User: The target is an archaeal MoaD/ThiS family protein.

Target sequence: MIRVTILNPERKVFEIENVKTIFDIMRVLGLNPDAYIAFIDGKPVPEDKKIEDNINVDLMQVFSGG

Starting nanobody, numbered sequentially along the chain: QVQLAESGGGLVQAGGSLRLSCAASGRTDGLFAMGWFRQAPGKERDFVAGIKILSGRTYYADSVKGRFTITRDNYKNTLYLQMDSLKPEDTAVYYCKGYDWDESRGEVDEVWGQGTLVTVSS

Backbone model:
């Protein structure tokens, strides 16, 4: 189980299963991966990073219109 | 800590090309994403193109796909926007934006440059 927090524009929390990468998280949540940065343990990580079970992932929307 | 400086704007005829530069200075080792935004008179600032520094992936607004190319020189810490097939609708002030991870505070700092004006005449 992975806990995913979308930080902006409104904070939202999801719990999801059966994902292997940050890309998989984006697909399950219906998010455009090009518009988000993922953080694990407070550090930014690339989208193809493989993830282990029982972690927290924060997602920050970037490149949104101004 | 991070400062951004745009250059390369100017007046160009429709169908022409320009290359914008954004030099990053200061503490640049925390930058994890950079992009170009633009603001036409009387409009909000809109996204143009972005690059994720950790993965190298790029993202473009639909209105510029196939005409604009974003690149970054990691050695010079300089972001570029090659603008080809320019249209009058591309007339705007173009801003460079950086996303900087401040490890000491555990926070993201969003940094803007001063902007560079691009005018495309018919």
């Amino acid at each position: 189980m992975i806990r995913v927090t979308i930080l902006n524009p409104e904070r939202k929390v999801f719990e999801i299963e059966n994902v292997k990468t940050i890309f998989d998280i984006m697909r399950v949540l219906g998010l455009n991966p090009d518009a988000y940065i993922a953080f694990i343990d407070g550090k930014p990580v690339p989208e193809d990073k493989k993830i282990e079970d029982n972690i927290n992932v924060d997602l920050m929307q970037v490149f949104s219109g101004g | 800590q991070v400062q951004l400086a745009e250059s390369g704007g100017g007046l160009v005829q429709a169908g022409g090309s320009l290359r914008l530069s954004c030099a990053a200075s200061g503490r640049t080792d925390g930058l994890f994403a950079m992009g170009w935004f633009r603001q036409a008179p009387g409009k909000e600032r809109d996204f143009v193109a972005g690059i994720k520094i950790l993965s190298g992936r790029t993202y473009y607004a639909d209105s510029v796909k196939g005409r604009f190319t974003i690149t970054r020189d990691n050695y010079k810490n300089t972001l570029y926007l090659q603008m080809d097939s320019l249209k009058p609708e591309d007339t705007a002030v173009y801003y460079c934006k950086g996303y900087d991870w401040d490890e000491s505070r555990g926070e993201v700092d969003e940094v803007w440059g001063q902007g560079t004006l691009v005018t495309v005449s018919s």

Expert: Every structure and binding effect described here is predicted by computation, not measured.

User: What does Y99D/D109N do in the binder's CDR3?

Expert: It is expected to hurt. Binder Y99 lies against target M60, V62 and F63 and hydrogen-bonds to the F63 backbone, whereas the short aspartate only grazes V62. Binder K52 gains contact with F63, and position 109 has no stable contact either way. Losing the ring's contacts may explain the cost, though neither mutation is isolated.

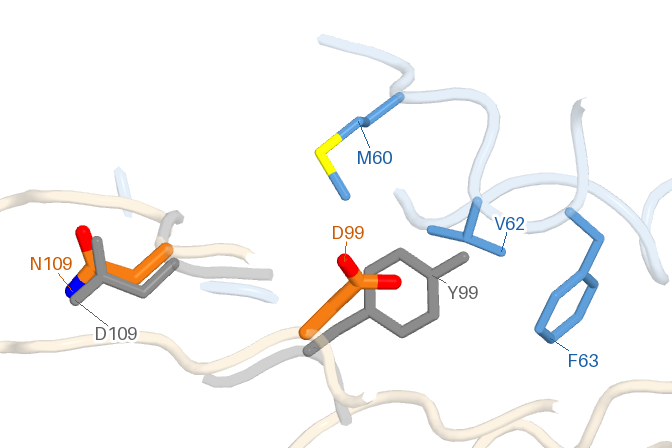
Y99D/D109N is shown with target M60, V62 and F63, with old side chains gray, new ones orange and target residues blue. Throughout, dashed lines are the polar contacts of just the one model drawn; only those that persist from model to model count as bonds in the text.

User: What about L54Y/Y99K/V108M, across CDR2 and CDR3?

Expert: This is expected to hurt badly. In the parent sequence, L54 meets target P44, V45 and P46, while Y99 and V108 share target M60. The variant has no reliable pose, so its contacts are unknown. Lysine's charge may suit that nonpolar surface poorly.

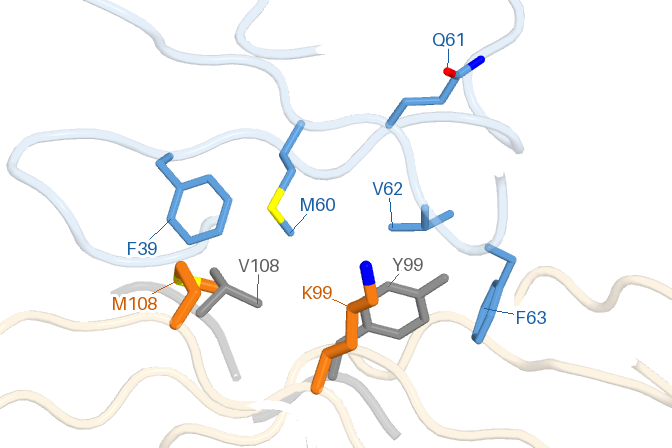
Y99K/V108M appears with target F39, M60, Q61, V62 and F63.

User: And I51V/Y99V?

Expert: The pair is expected to hurt. Binder I51 in CDR2 only brushes target F63, while Y99 makes broader contact. Valine may be too short to replace that ring, but the variant cannot be placed with confidence.

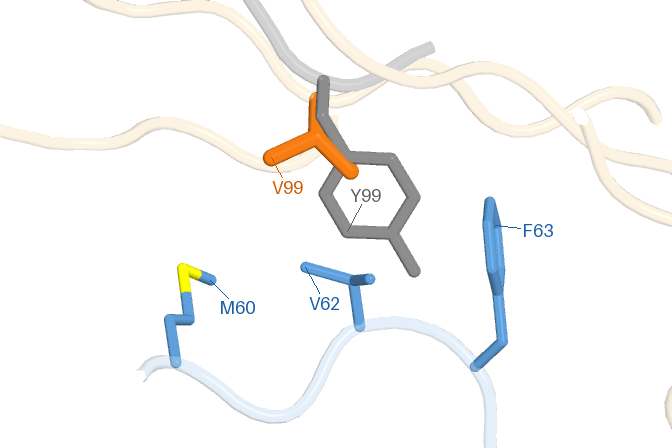
Y99V is drawn beside target M60, V62 and F63.

User: How does G50E/Y99W fare?

Expert: It is expected to hurt greatly. Binder G50 in CDR2 and Y99 both sit by target F63, and both mutations add bulk. Crowding is plausible, though no dependable pose emerges to show it.

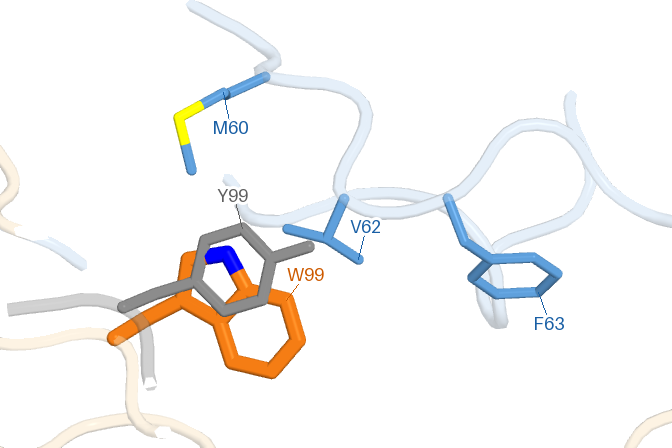
Target M60, V62 and F63 accompany binder mutation Y99W.

User: What happens with F32Y/T58S, in CDR1 and CDR2?

Expert: These mutations are expected to hurt. Binder Y32 keeps the phenylalanine's contacts with target I37, F39 and P44, and position 58 still skims target D34. Binder L54 loses target P46, but the contacts offer little explanation. The starting design remains the parent sequence.

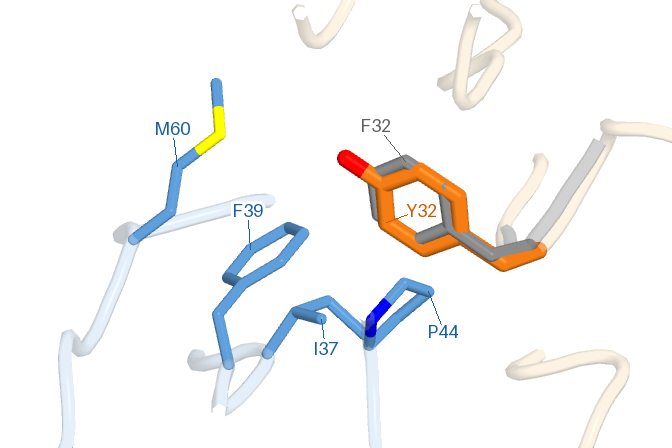
F32Y is shown with target I37, F39, P44 and M60.

User: And G50N/Y59W/E103D?

Expert: Together they are expected to hurt severely. In the parent sequence, G50 lies near target F63, Y59 in CDR2 rests on target D34, A35 and F63, and E103 in CDR3 forms a salt bridge with target K43. Larger CDR2 residues might crowd F63, but the new arrangement is uncertain.

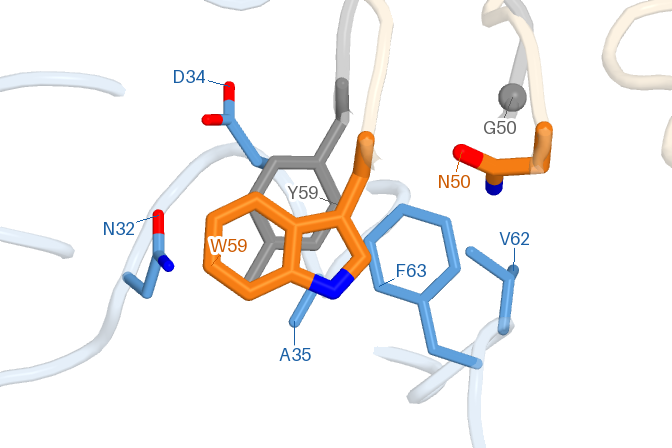
Y59W/G50N appears with target N32, D34, A35, V62 and F63.

User: What does Y99D/V108L do?

Expert: It is expected to help greatly, and becomes the parent sequence. The binder shifts, with D99 touching target V62 and hydrogen-bonding to the F63 backbone. Where V108 meets target F39 and M60, the longer leucine reaches L7, N8 and M60.

Binder F32 trades target I37 for M60, while binder A33 and F37 gain target V62 and S64, respectively. Binder K52 stops packing against target D34, and L54 leaves target V45. Since Y99D fares poorly alongside D109N, its value may depend on this new seating with leucine.

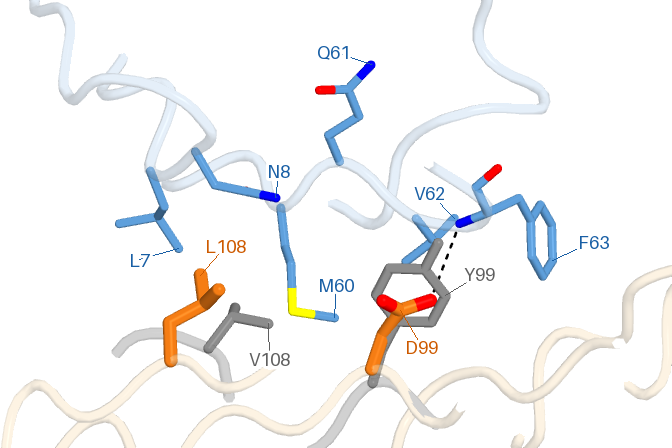
Y99D/V108L is shown with target L7, N8 and M60 through F63, the old binder overlaid on the new pose.

User: From there, what about I51F/D99M?

Expert: That is expected to hurt badly. Binder M99 touches target M60 but gives up V62 and the F63 backbone bond, which its side chain is ill suited to make. Position 51 still only brushes F63. The pose moves, and despite gains at K52, binder F32, A33 and F37 lose their newly acquired contacts.

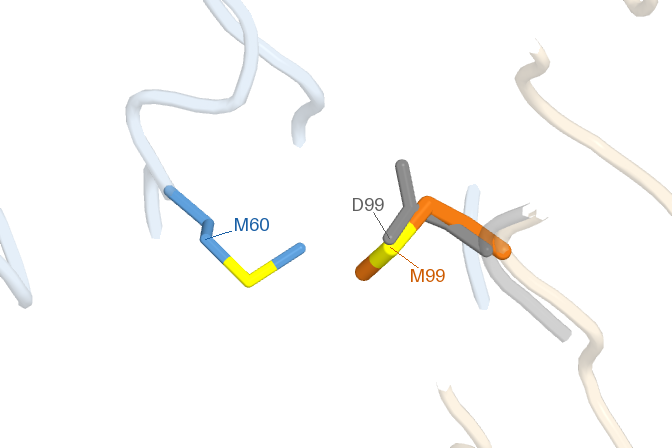
D99M appears beside target M60, with the old binder superimposed on the new pose.

User: How about A33I/M34F in CDR1?

Expert: This pair is expected to hurt substantially. Binder A33 fits against target V62 and F63, while M34 hardly reaches F63. Isoleucine may need more room than the alanine site offers, though there is no trustworthy pose to check.

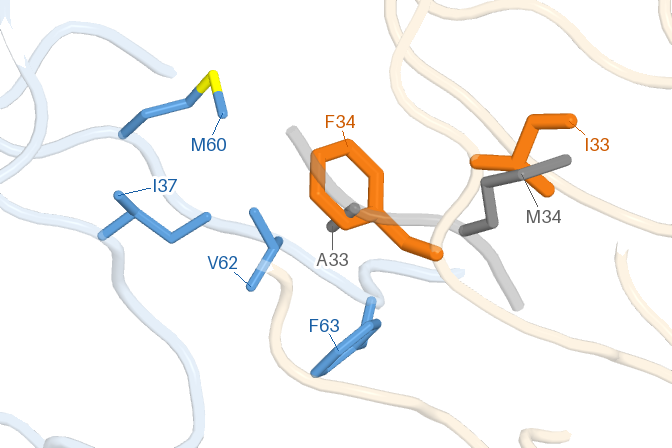
A33I/M34F is laid onto the parent sequence's pose, with target I37, M60, V62 and F63.

User: And G50H/L54E/L108I?

Expert: The combination is expected to hurt greatly. In a shifted pose, binder H50 reaches target V62, E54 loses the leucine's contact with target P44, and I108 exchanges target L7, N8 and M60 for F39. Binder A33 loses V62 and F63. Histidine's bulk, glutamate's charge or isoleucine's branching could each disturb the fit.

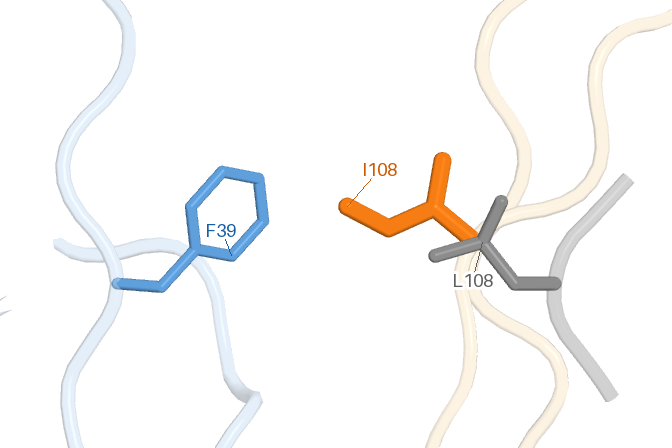
L108I is drawn with target F39, the old binder laid over the new pose.

User: What comes of F32Y/L54V?

Expert: It is expected to help, and both mutations join the parent sequence. Binder Y32 retains target F39, P44 and M60, and the smaller V54 retains P44. An aromatic ring and a compact hydrophobe suit this nonpolar patch, but the unchanged contacts do not explain the gain. F32Y also appears in an earlier losing pair, so it cannot take the credit alone.

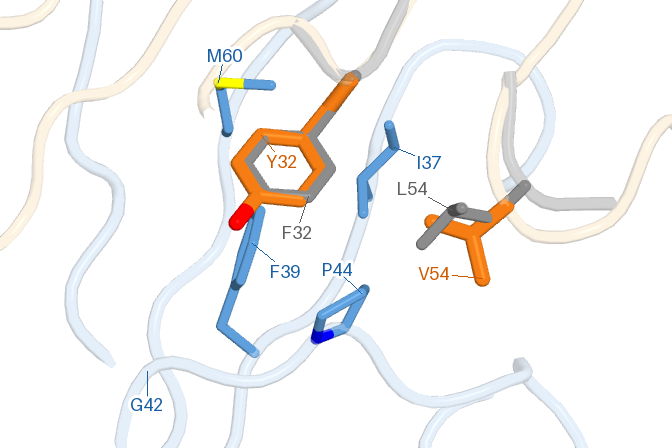
F32Y/L54V appears with target I37, F39, G42, P44 and M60.

User: What about R57K/D100Y/D109N?

Expert: These are expected to help, and all three carry forward. In CDR2, R57's salt bridge with target E47 disappears, leaving K57 without a lasting contact. In CDR3, Y100 makes a faint new contact with target M60, which binder Y32 loses, and position 109 stays unengaged. The contacts do not account for the improvement, though removing two negative charges might suit an acidic target.

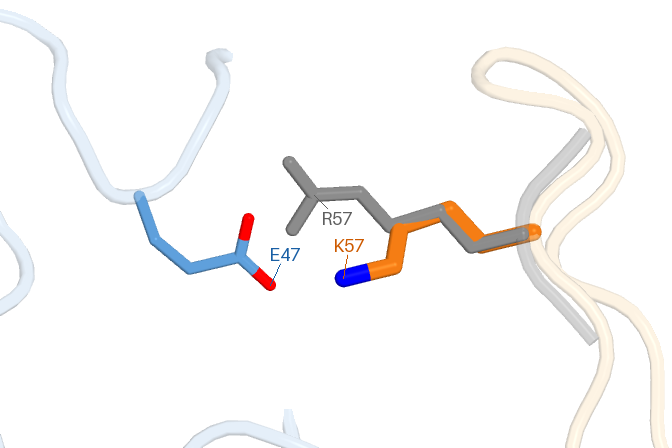
R57K is shown with target E47.

User: And I51W/V54F?

Expert: They are expected to hurt considerably. Binder F54 extends from target P44 onto V45 and P46, while position 51 remains marginal at target F63. Binder K52 gains packing against target D34, but W101 loses target M60. The large rings may strain CDR2 despite covering more surface.

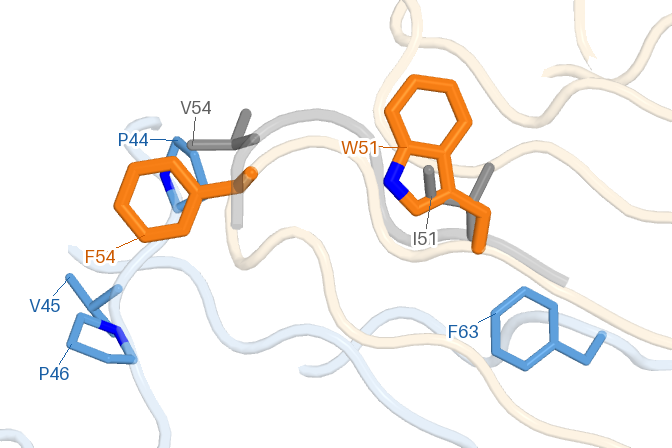
V54F/I51W is drawn with target P44, V45, P46 and F63.

User: How does Y59K/E103R/L108W compare?

Expert: It is expected to hurt. Binder R103 replaces an unfavorable charge near target D58 with contact and a backbone hydrogen bond at target G42. However, K59 keeps target F63 but loses D34, and W108 keeps target N8 and M60 but loses L7. Binder Y32 regains M60, while K52 loses its bond to the D34 backbone. The losses may outweigh any benefit from arginine.

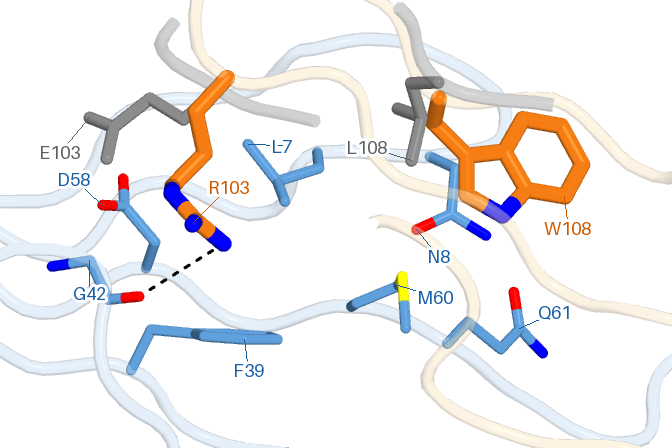
L108W/E103R appears with target residues including L7, N8, G42, D58 and M60.

User: What does K52E/Y59W do?

Expert: This is expected to hurt severely. Binder K52 in CDR2 hydrogen-bonds to the backbone of target P33, D34 and Y36 and pairs with target E47, while Y59 lies against D34 and F63. Glutamate cannot donate those bonds and would probably repel E47. No reliable pose results, and tryptophan may share the blame.

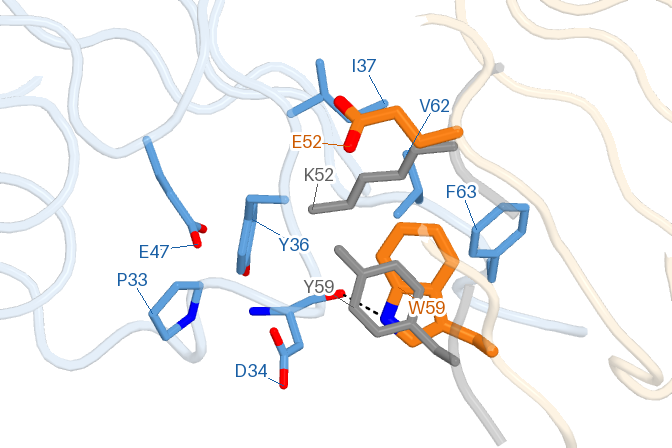
K52E/Y59W is shown with target residues including P33, D34, Y36, E47 and F63.

User: And D99Y/L108V, restoring the starting residues?

Expert: The reversal is expected to hurt greatly. Binder Y99 keeps the bond to the target F63 backbone and adds packing on M60 and F63, while V108 retains leucine's partners. Elsewhere, binder K97 loses its bond to the target S64 backbone and W112 loses target G65, as binder F37, R45 and W112 meet target G66. A less favorable placement of the target's tail may be responsible.

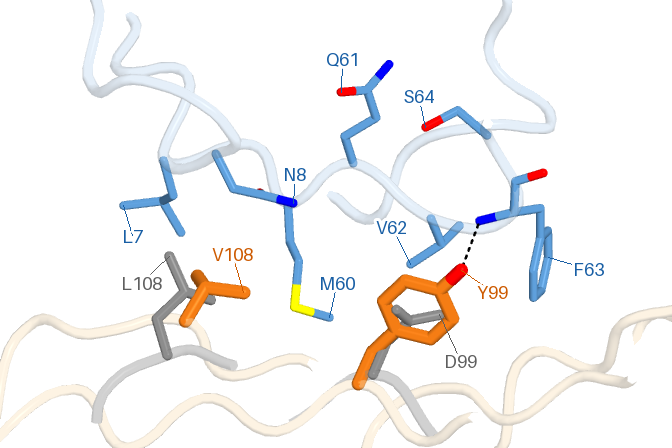
D99Y/L108V is drawn with target L7, N8 and M60 through S64.

User: Which design is best overall?

Expert: It carries F32Y/L54V/R57K/Y99D/D100Y/V108L/D109N, which together are expected to help greatly relative to the start.

Final sequence: QVQLAESGGGLVQAGGSLRLSCAASGRTDGLYAMGWFRQAPGKERDFVAGIKIVSGKTYYADSVKGRFTITRDNYKNTLYLQMDSLKPEDTAVYYCKGDYWDESRGELNEVWGQGTLVTVSS

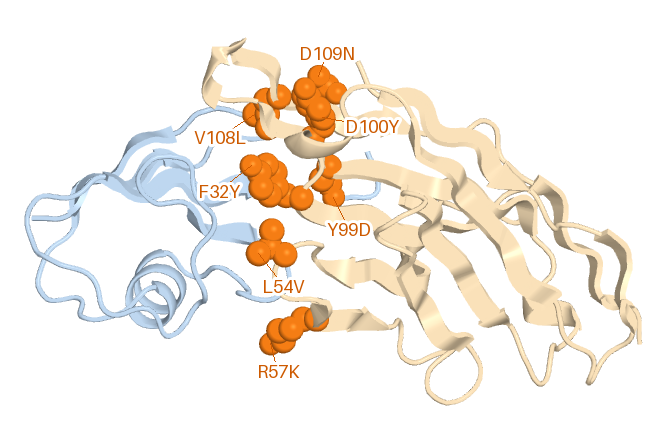
The final complex shows the target in pale blue and the binder in pale orange, with side chains that differ from the start as orange spheres.

User: What does this target want from a binder?

Expert: The predictions favor a close fit around the target's tail, V62 to G65. The binder supplies a small A33, aromatic F37, F47, Y59 and W112, and hydrogen bonds from K97 and D99 to the tail's backbone. The best-supported choice is D99 together with L108, whose nonpolar side chain meets target L7, N8 and M60.

The favored design also places aromatic Y32 and W101 against target F39, a compact V54 against target P44, and a positive K52 between target E47 and the backbone of P33, D34 and Y36.

The predictions disfavor variants that reverse the charge of binder K52, add bulk at binder positions 33, 50 or 51, replace Y59, or break up the D99 and L108 pair. Because every variant combines mutations, these preferences for individual positions remain inferences.